The target is an invasion associated locus B family protein from Pleomorphomonas.

Target sequence: MKAVALALAGLAALATAARAEDDRIWLGLDYGDGATLVYGMPESDDAPIAFVCELPGRELILDVSLGEAFEPRAGEVAVTITAPPVKGSVSMAGSVEVSEETGDVILEAKGRLTPALSSMLSKGRELTIALGKEKRTFPLTGAKDGMRPFASACGEPS

Starting minibinder: MLRPERIKELVGKFVGAVYRAYKRGESTDKPLENLMKFYKGTLPSPEALMRVLNEVLDENPEFEEIREKVIKEVLRRLQ

Folding the sequences together gives this model.
Amino acid sequence: MKAVALALAGLAALATAARAEDDRIWLGLDYGDGATLVYGMPESDDAPIAFVCELPGRELILDVSLGEAFEPRAGEVAVTITAPPVKGSVSMAGSVEVSEETGDVILEAKGRLTPALSSMLSKGRELTIALGKEKRTFPLTGAKDGMRPFASACGEPS
Amino acid sequence: MLRPERIKELVGKFVGAVYRAYKRGESTDKPLENLMKFYKGTLPSPEALMRVLNEVLDENPEFEEIREKVIKEVLRRLQ
Repeated sequence: MKAVALALAGLAALATAARAEDDRIWLGLDYGDGATLVYGMPESDDAPIAFVCELPGRELILDVSLGEAFEPRAGEVAVTITAPPVKGSVSMAGSVEVSEETGDVILEAKGRLTPALSSMLSKGRELTIALGKEKRTFPLTGAKDGMRPFASACGEPS
Repeated sequence: MLRPERIKELVGKFVGAVYRAYKRGESTDKPLENLMKFYKGTLPSPEALMRVLNEVLDENPEFEEIREKVIKEVLRRLQ
């Protein structure tokens, strides 16, 4: 009987538990009249999510590569952001296009860096970007450090 | 991958920070450092950076004053 197949399945499960293979980092950079917070692979173009903040108006722009499997949509979409264990959600309005270069579905959303969103980025474990039932999740390991220059420039006044 | 239009816009923002430091007589090292960090996380090659940088400089006439400086400093930091 074939016991070897069960052992291979066990090894695959152990490999997926090793989060150290995600080499992307969160990097916050200030440019004086705004800032950006980017999650990407160093020395590459692999950056699937970025926040941009423009001063003095403090408009927050969220860019996300959602992936090729996401359903393209026309018109304005509602975006829901969550980051357990931080409670609650944040909503933004956005739009979607398909990259002709990669076939990825790309979201642009606009809003504010509210205290709720700032808490998610600083204290959350994973960031989930959802369009109805379709979603993409990003680890927040290291995001707190990138938040320092970003939140300093862009945080919503109380 | 970020949208190319967003990347170009942000490169322009970092070049703008270099320009403002230059006009104030302040060091341009920090905004140049931040431009290079941004490039390394968002663009695939030095050639892609130089293409976008030249587009930004060409589209913003006020940056002509710093064109030679910015290009020289970026090339130095690419080595």

All structures and binding changes described here are computed predictions, not experimental observations.

## Design 1: K40L

The predicted effect of K40L is neutral, so the starting binder remains the reference, the best design so far. Binder Lys40, in helix 2, forms a backbone hydrogen bond with target Glu43. Leucine keeps this bond, which needs no particular side chain, and adds packing against Glu43 to no apparent benefit.

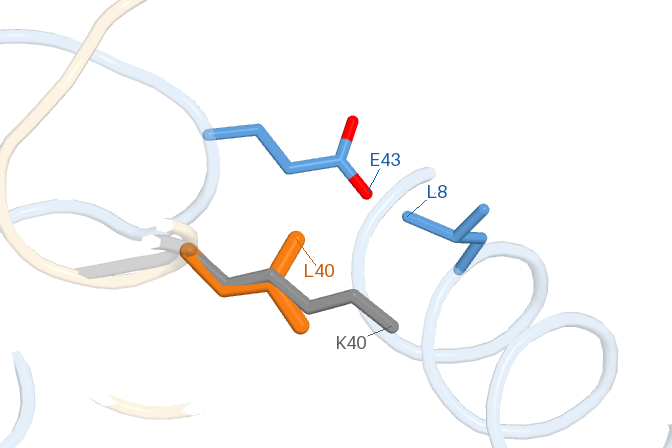
K40L near target Leu8 and Glu43, with the old binder overlaid on the new pose, the old side chain gray, the new one orange and target residues blue. Each close-up shows one of several predicted models, with close polar atoms joined by dashes; the text counts only contacts that most of the models share.

## Design 2: N34D

N34D also has a neutral predicted effect. In helix 2, binder Asn34 packs against target Leu29 and hydrogen-bonds to the backbone of Asp30. Aspartate retains only the packing, suggesting that the bond is dispensable.

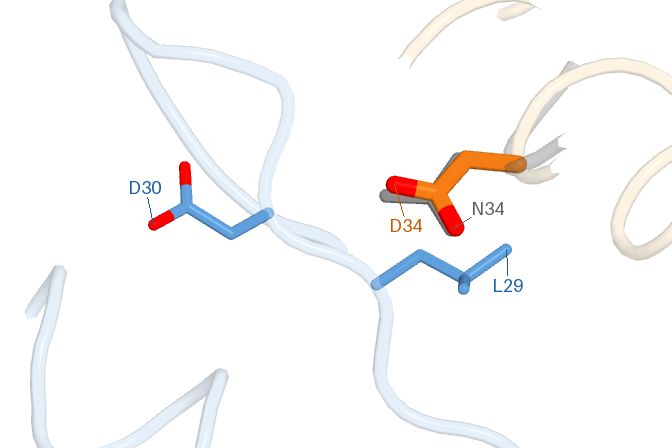
N34D beside target Leu29 and Asp30.

## Design 3: T42I and L43H

For T42I with L43H, the predicted effect is negative. Both original residues, where helix 2 runs into a loop, only graze the target. Ile42 now packs against target Val38 and His43 forms a backbone hydrogen bond with target Ser44, while binder Phe38 and Pro44 lose their packing. This exchange does not clearly explain the decline.

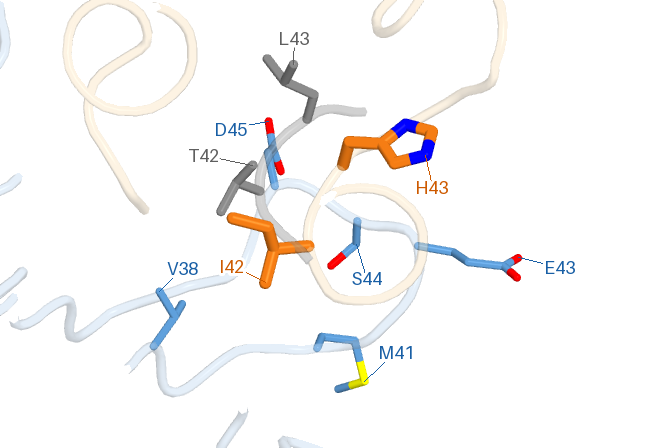
T42I and L43H with target Val38, Met41, Glu43, Ser44 and Asp45.

## Design 4: M1R

M1R has a positive predicted effect and becomes the reference. At the binder's N-terminus, methionine packs only against target Asp45. Arginine also reaches target Thr102 and Asp104, forms salt bridges with both aspartates and gains a backbone hydrogen bond involving target Ser65. A long, positively charged side chain plausibly suits these acidic loops and strands, although charge may be only part of the gain.

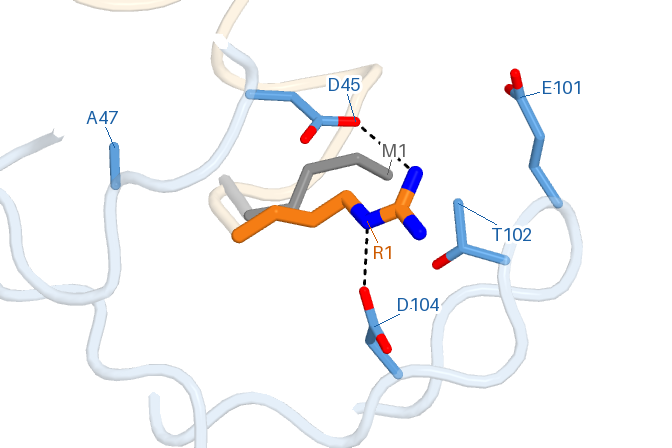
M1R among target Asp45, Ala47, Glu101, Thr102 and Asp104.

## Design 5: K13G and G41L

Together, K13G and G41L give a positive predicted effect, and both enter the reference alongside Arg1. In helix 1, removing Lys13 gives up packing on target Tyr31 and a salt bridge with Glu54. In helix 2, Gly41 hardly meets the target, whereas leucine nestles against its Ile25, Leu27, Val38, Gly40, Met41 and Pro42. Covering this hydrophobic patch is an attractive explanation, but the two substitutions cannot be separated. Binder Arg1 also loses its salt bridge with target Asp45.

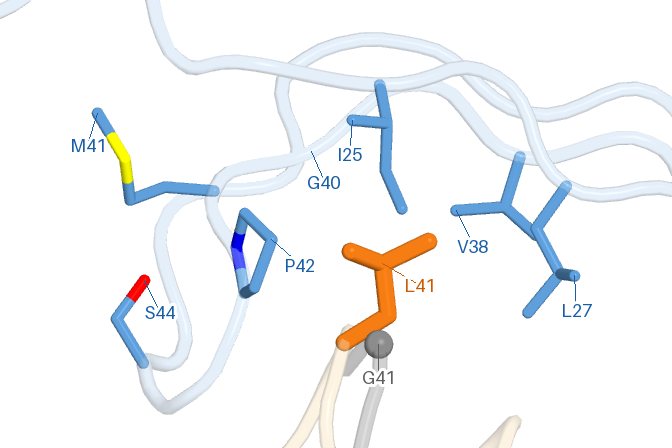
G41L against target Ile25, Leu27, Val38, Gly40, Met41, Pro42 and Ser44.

## Design 6: E9K

With E9K, the predicted effect is neutral. Binder Glu9 in helix 1 lies near the like charge of target Glu54. Lysine removes that pairing but forms no salt bridge, so any repulsion there probably costs little.

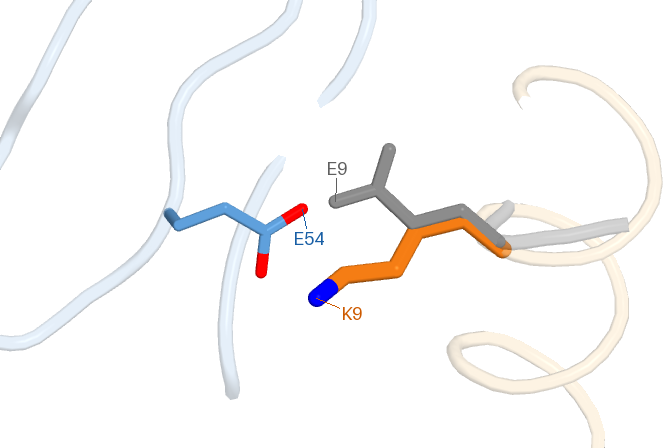
E9K near target Glu54.

## Design 7: R1I and N34A

The predicted effect of R1I plus N34A is negative. Ile1 keeps packing on target Asp45 and gains a backbone hydrogen bond with Ala47, but loses Thr102 and the Asp104 salt bridge. Ala34 gives up the bond to target Asp30 and most contact with Leu29. Since design 2 tolerates losing that bond, the other losses are likelier causes.

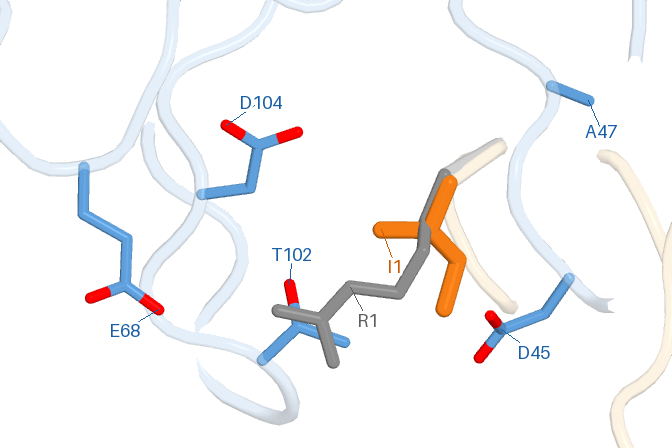
R1I with target Asp45, Ala47, Glu68, Thr102 and Asp104.

## Design 8: L2W and T42F

Combining L2W and T42F has a strongly negative predicted effect. Binder Leu2, in the N-terminal loop, packs on target Ala47 and Ala50 and forms a backbone hydrogen bond with Ala47. Tryptophan loses both Ala47 interactions and leans on target Val38, while Phe42 packs on Val38 and Ala47. The two bulky rings may crowd one surface. Binder Arg1 loses its salt bridge as well.

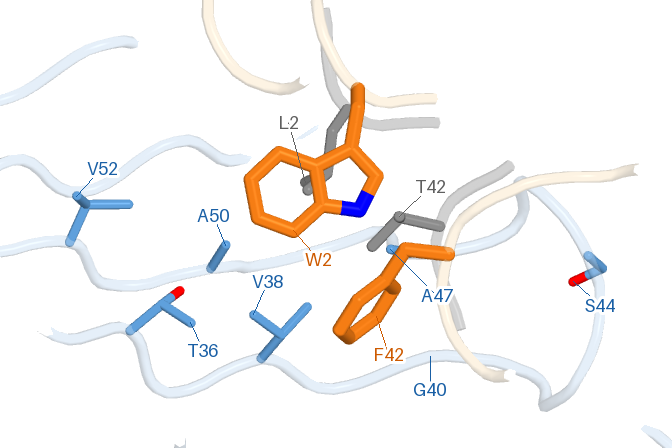
L2W and T42F over target Thr36, Val38, Gly40, Ser44, Ala47, Ala50 and Val52.

## Design 9: G13Y and R20K

G13Y and R20K, both in helix 1, are neutral in predicted effect. Unlike glycine, Tyr13 packs on target Tyr31 and Glu54 and hydrogen-bonds to the latter. Lys20 preserves arginine's salt bridge with target Asp33 but loses its bond to the Tyr31 backbone. These changes may cancel, or each may matter little.

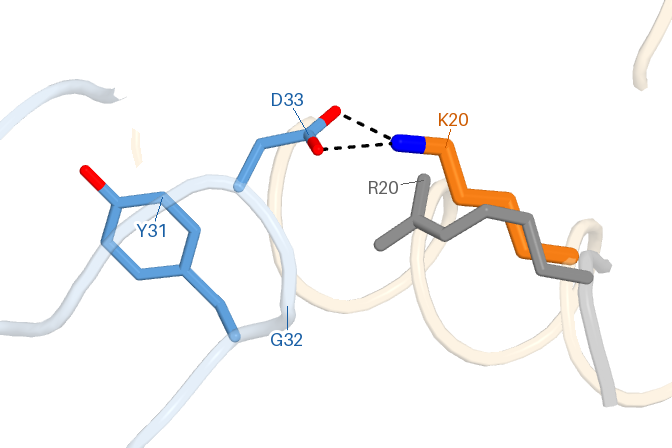
R20K beside target Tyr31, Gly32 and Asp33.

## Design 10: G13Y and F14Q

When G13Y is paired with F14Q, the predicted effect is negative. Tyr13 now lies against target Tyr31, Asp33 and Gly34. Binder Phe14 in helix 1 packs on target Leu29 and Tyr31; glutamine keeps Tyr31 and hydrogen-bonds to it, but leaves Leu29. Binder Leu10 and Lys37 also lose packing in this region. As design 9 accommodates Tyr13, the likelier cause is replacing a hydrophobic ring with a polar amide.

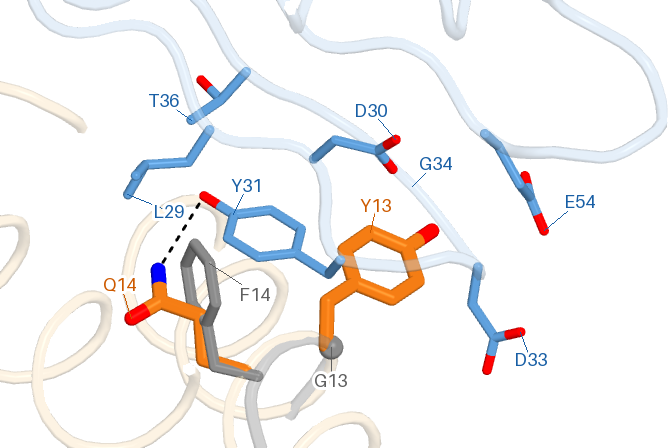
F14Q and G13Y with target Leu29, Asp30, Tyr31, Asp33, Gly34, Thr36 and Glu54.

## Design 11: R1P and F38W

R1P with F38W produces a neutral predicted effect. Of arginine's partners on the target, proline retains only Asp45. In helix 2, Phe38 packs on target Thr36, while tryptophan merely brushes it and its neighbors. The contacts do not explain why these losses are tolerated, but a positive charge at position 1 is evidently not essential.

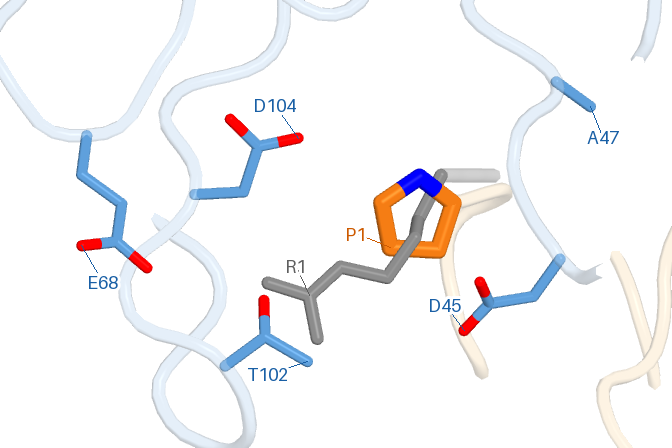
R1P near target Asp45, Ala47, Glu68, Thr102 and Asp104.

## Design 12: R3N and T42V

The predicted effect is neutral for R3N with T42V. Binder Arg3, in the N-terminal loop, forms salt bridges with target Asp63 and Glu108 and packs on Ile106 and Glu108. The shorter, uncharged asparagine loses these interactions, and Val42 stays as peripheral as threonine. Binder Arg6 pairs with the same two acidic residues, which may soften the loss.

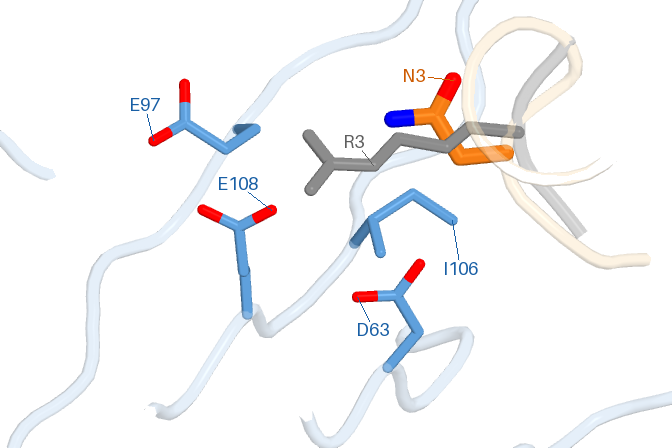
R3N with target Asp63, Glu97, Ile106 and Glu108.

## Design 13: R1K and E9D

Introducing R1K and E9D has a neutral predicted effect. Lys1 leaves target Thr102 and Asp104 but forms a salt bridge with Asp45 and a backbone hydrogen bond with Ala47, perhaps a fair exchange. The shorter Asp9 withdraws from target Glu54 and makes no lasting contact.

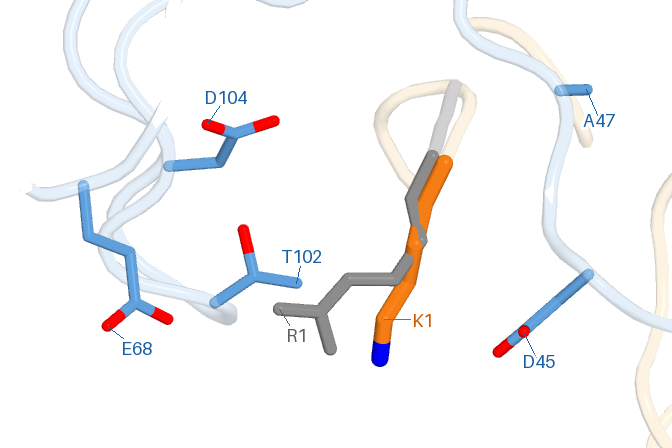
R1K among target Asp45, Ala47, Glu68, Thr102 and Asp104.

## Design 14: L41A and L43R

L41A and L43R yield a negative predicted effect. Alanine is too short to maintain leucine's packing on the hydrophobic patch around target Leu27. Arg43 gains packing on target Glu43 and Ser44 and a backbone hydrogen bond with Ser44. Uncovering the patch probably hurts, although the arginine could contribute.

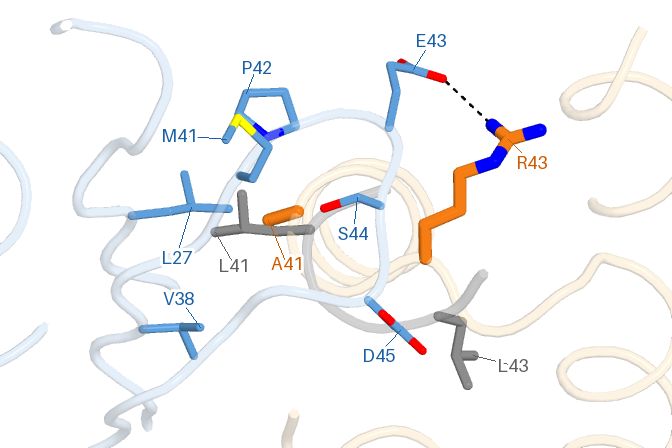
L41A and L43R with target Leu27, Val38, Met41, Pro42, Glu43, Ser44 and Asp45.

## Design 15: L43I

On its own, L43I has a neutral predicted effect. Both leucine and isoleucine at this binder loop position only skim target Ser44, so the change in branching probably has little to disturb.

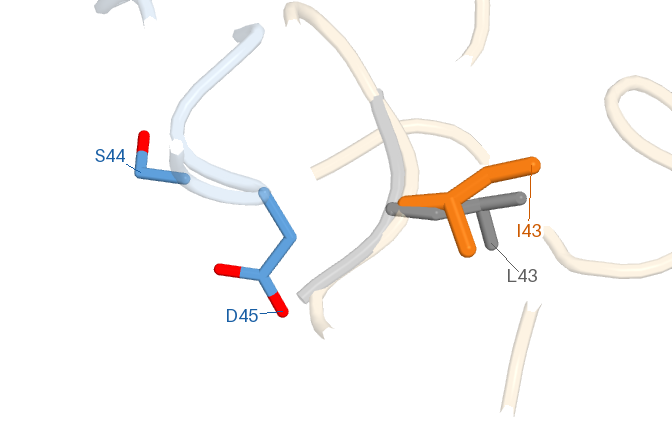
L43I near target Ser44 and Asp45.

## Design 16: R1H and L41Y

For R1H with L41Y, the predicted effect is strongly negative. His1 hydrogen-bonds to target Asp45 and the Ala47 backbone but loses Thr102 and Asp104. Tyr41 keeps part of leucine's footprint, losing target Val38 and Met41, while binder Lys40 and Thr42 gain polar contacts. Because position 1 tolerates lysine and proline, a poor fit of the larger, more polar tyrosine is the likelier, though unproven, cause.

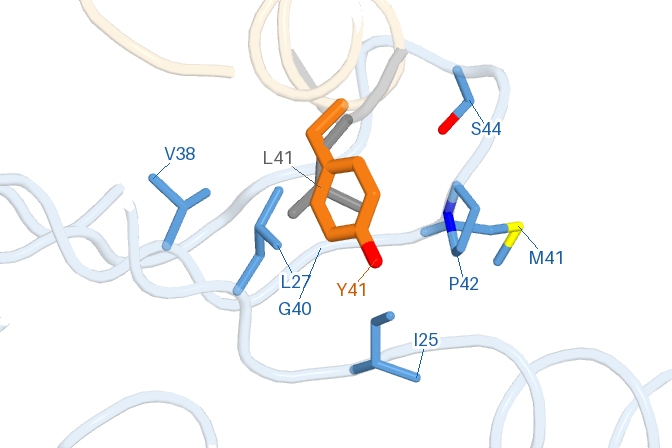
L41Y against target Ile25, Leu27, Val38, Gly40, Met41, Pro42 and Ser44.

## Design 17: E9L

E9L is neutral in its predicted effect. Leucine removes the negative charge near target Glu54 but makes only glancing contact with it and Val52. As with lysine and aspartate, the side chain seems too peripheral to matter.

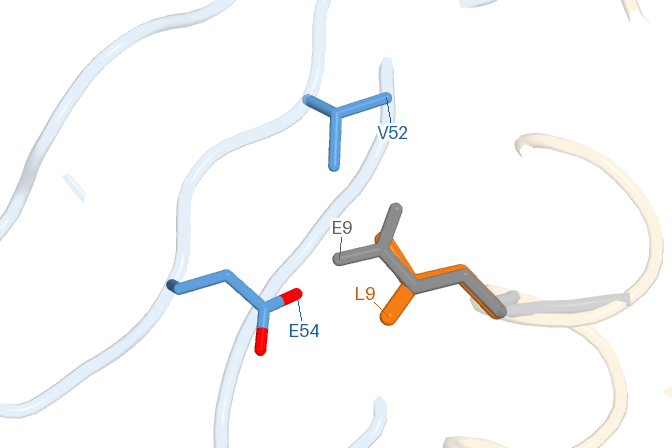
E9L beside target Val52 and Glu54.

## Design 18: F38W and P44G

The predicted effect of F38W plus P44G is neutral. Tryptophan again loosens the packing on target Thr36. In the loop after helix 2, Gly44 trades proline's packing on target Asp45 for a backbone hydrogen bond with Ser44. Neither original contact appears critical.

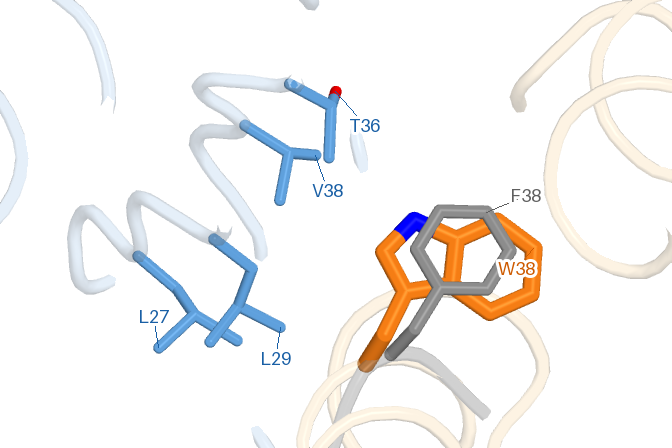
F38W over target Leu27, Leu29, Thr36 and Val38.

## The final binder

The best overall is design 5, carrying M1R, K13G and G41L. It is predicted to bind far better than the starting binder, with a confidently modelled interface.

Final sequence: RLRPERIKELVGGFVGAVYRAYKRGESTDKPLENLMKFYKLTLPSPEALMRVLNEVLDENPEFEEIREKVIKEVLRRLQ

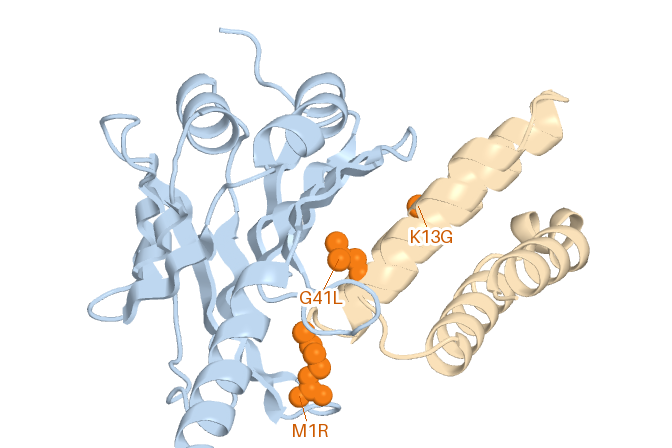
The final complex, with the target pale blue, the binder pale orange and the side chains that differ from the start as orange spheres.

The predictions favor well-fitted hydrophobic side chains on the target's strands: leucine at binder position 41 against Ile25, Leu27 and Val38, phenylalanine at 14 against Leu29 and Tyr31, and leucine at 2 against Ala47 and Ala50. These preferences are inferred from paired substitutions. Binder Leu10 and Arg6, never varied, add packing on target Val52, and Arg6 pairs with Asp63 and Glu108.

At position 1, arginine is favored over methionine, reaching target Asp45 and Asp104, though lysine and proline are tolerated in the combinations tried. Positions 3, 9, 13, 38 and 40 accept the alternatives in at least one setting, and an extra salt bridge or hydrogen bond does not reliably help. The predictions argue against shrinking Leu41 or making it aromatic, making position 14 polar, and placing bulky rings at 2 and 42 together.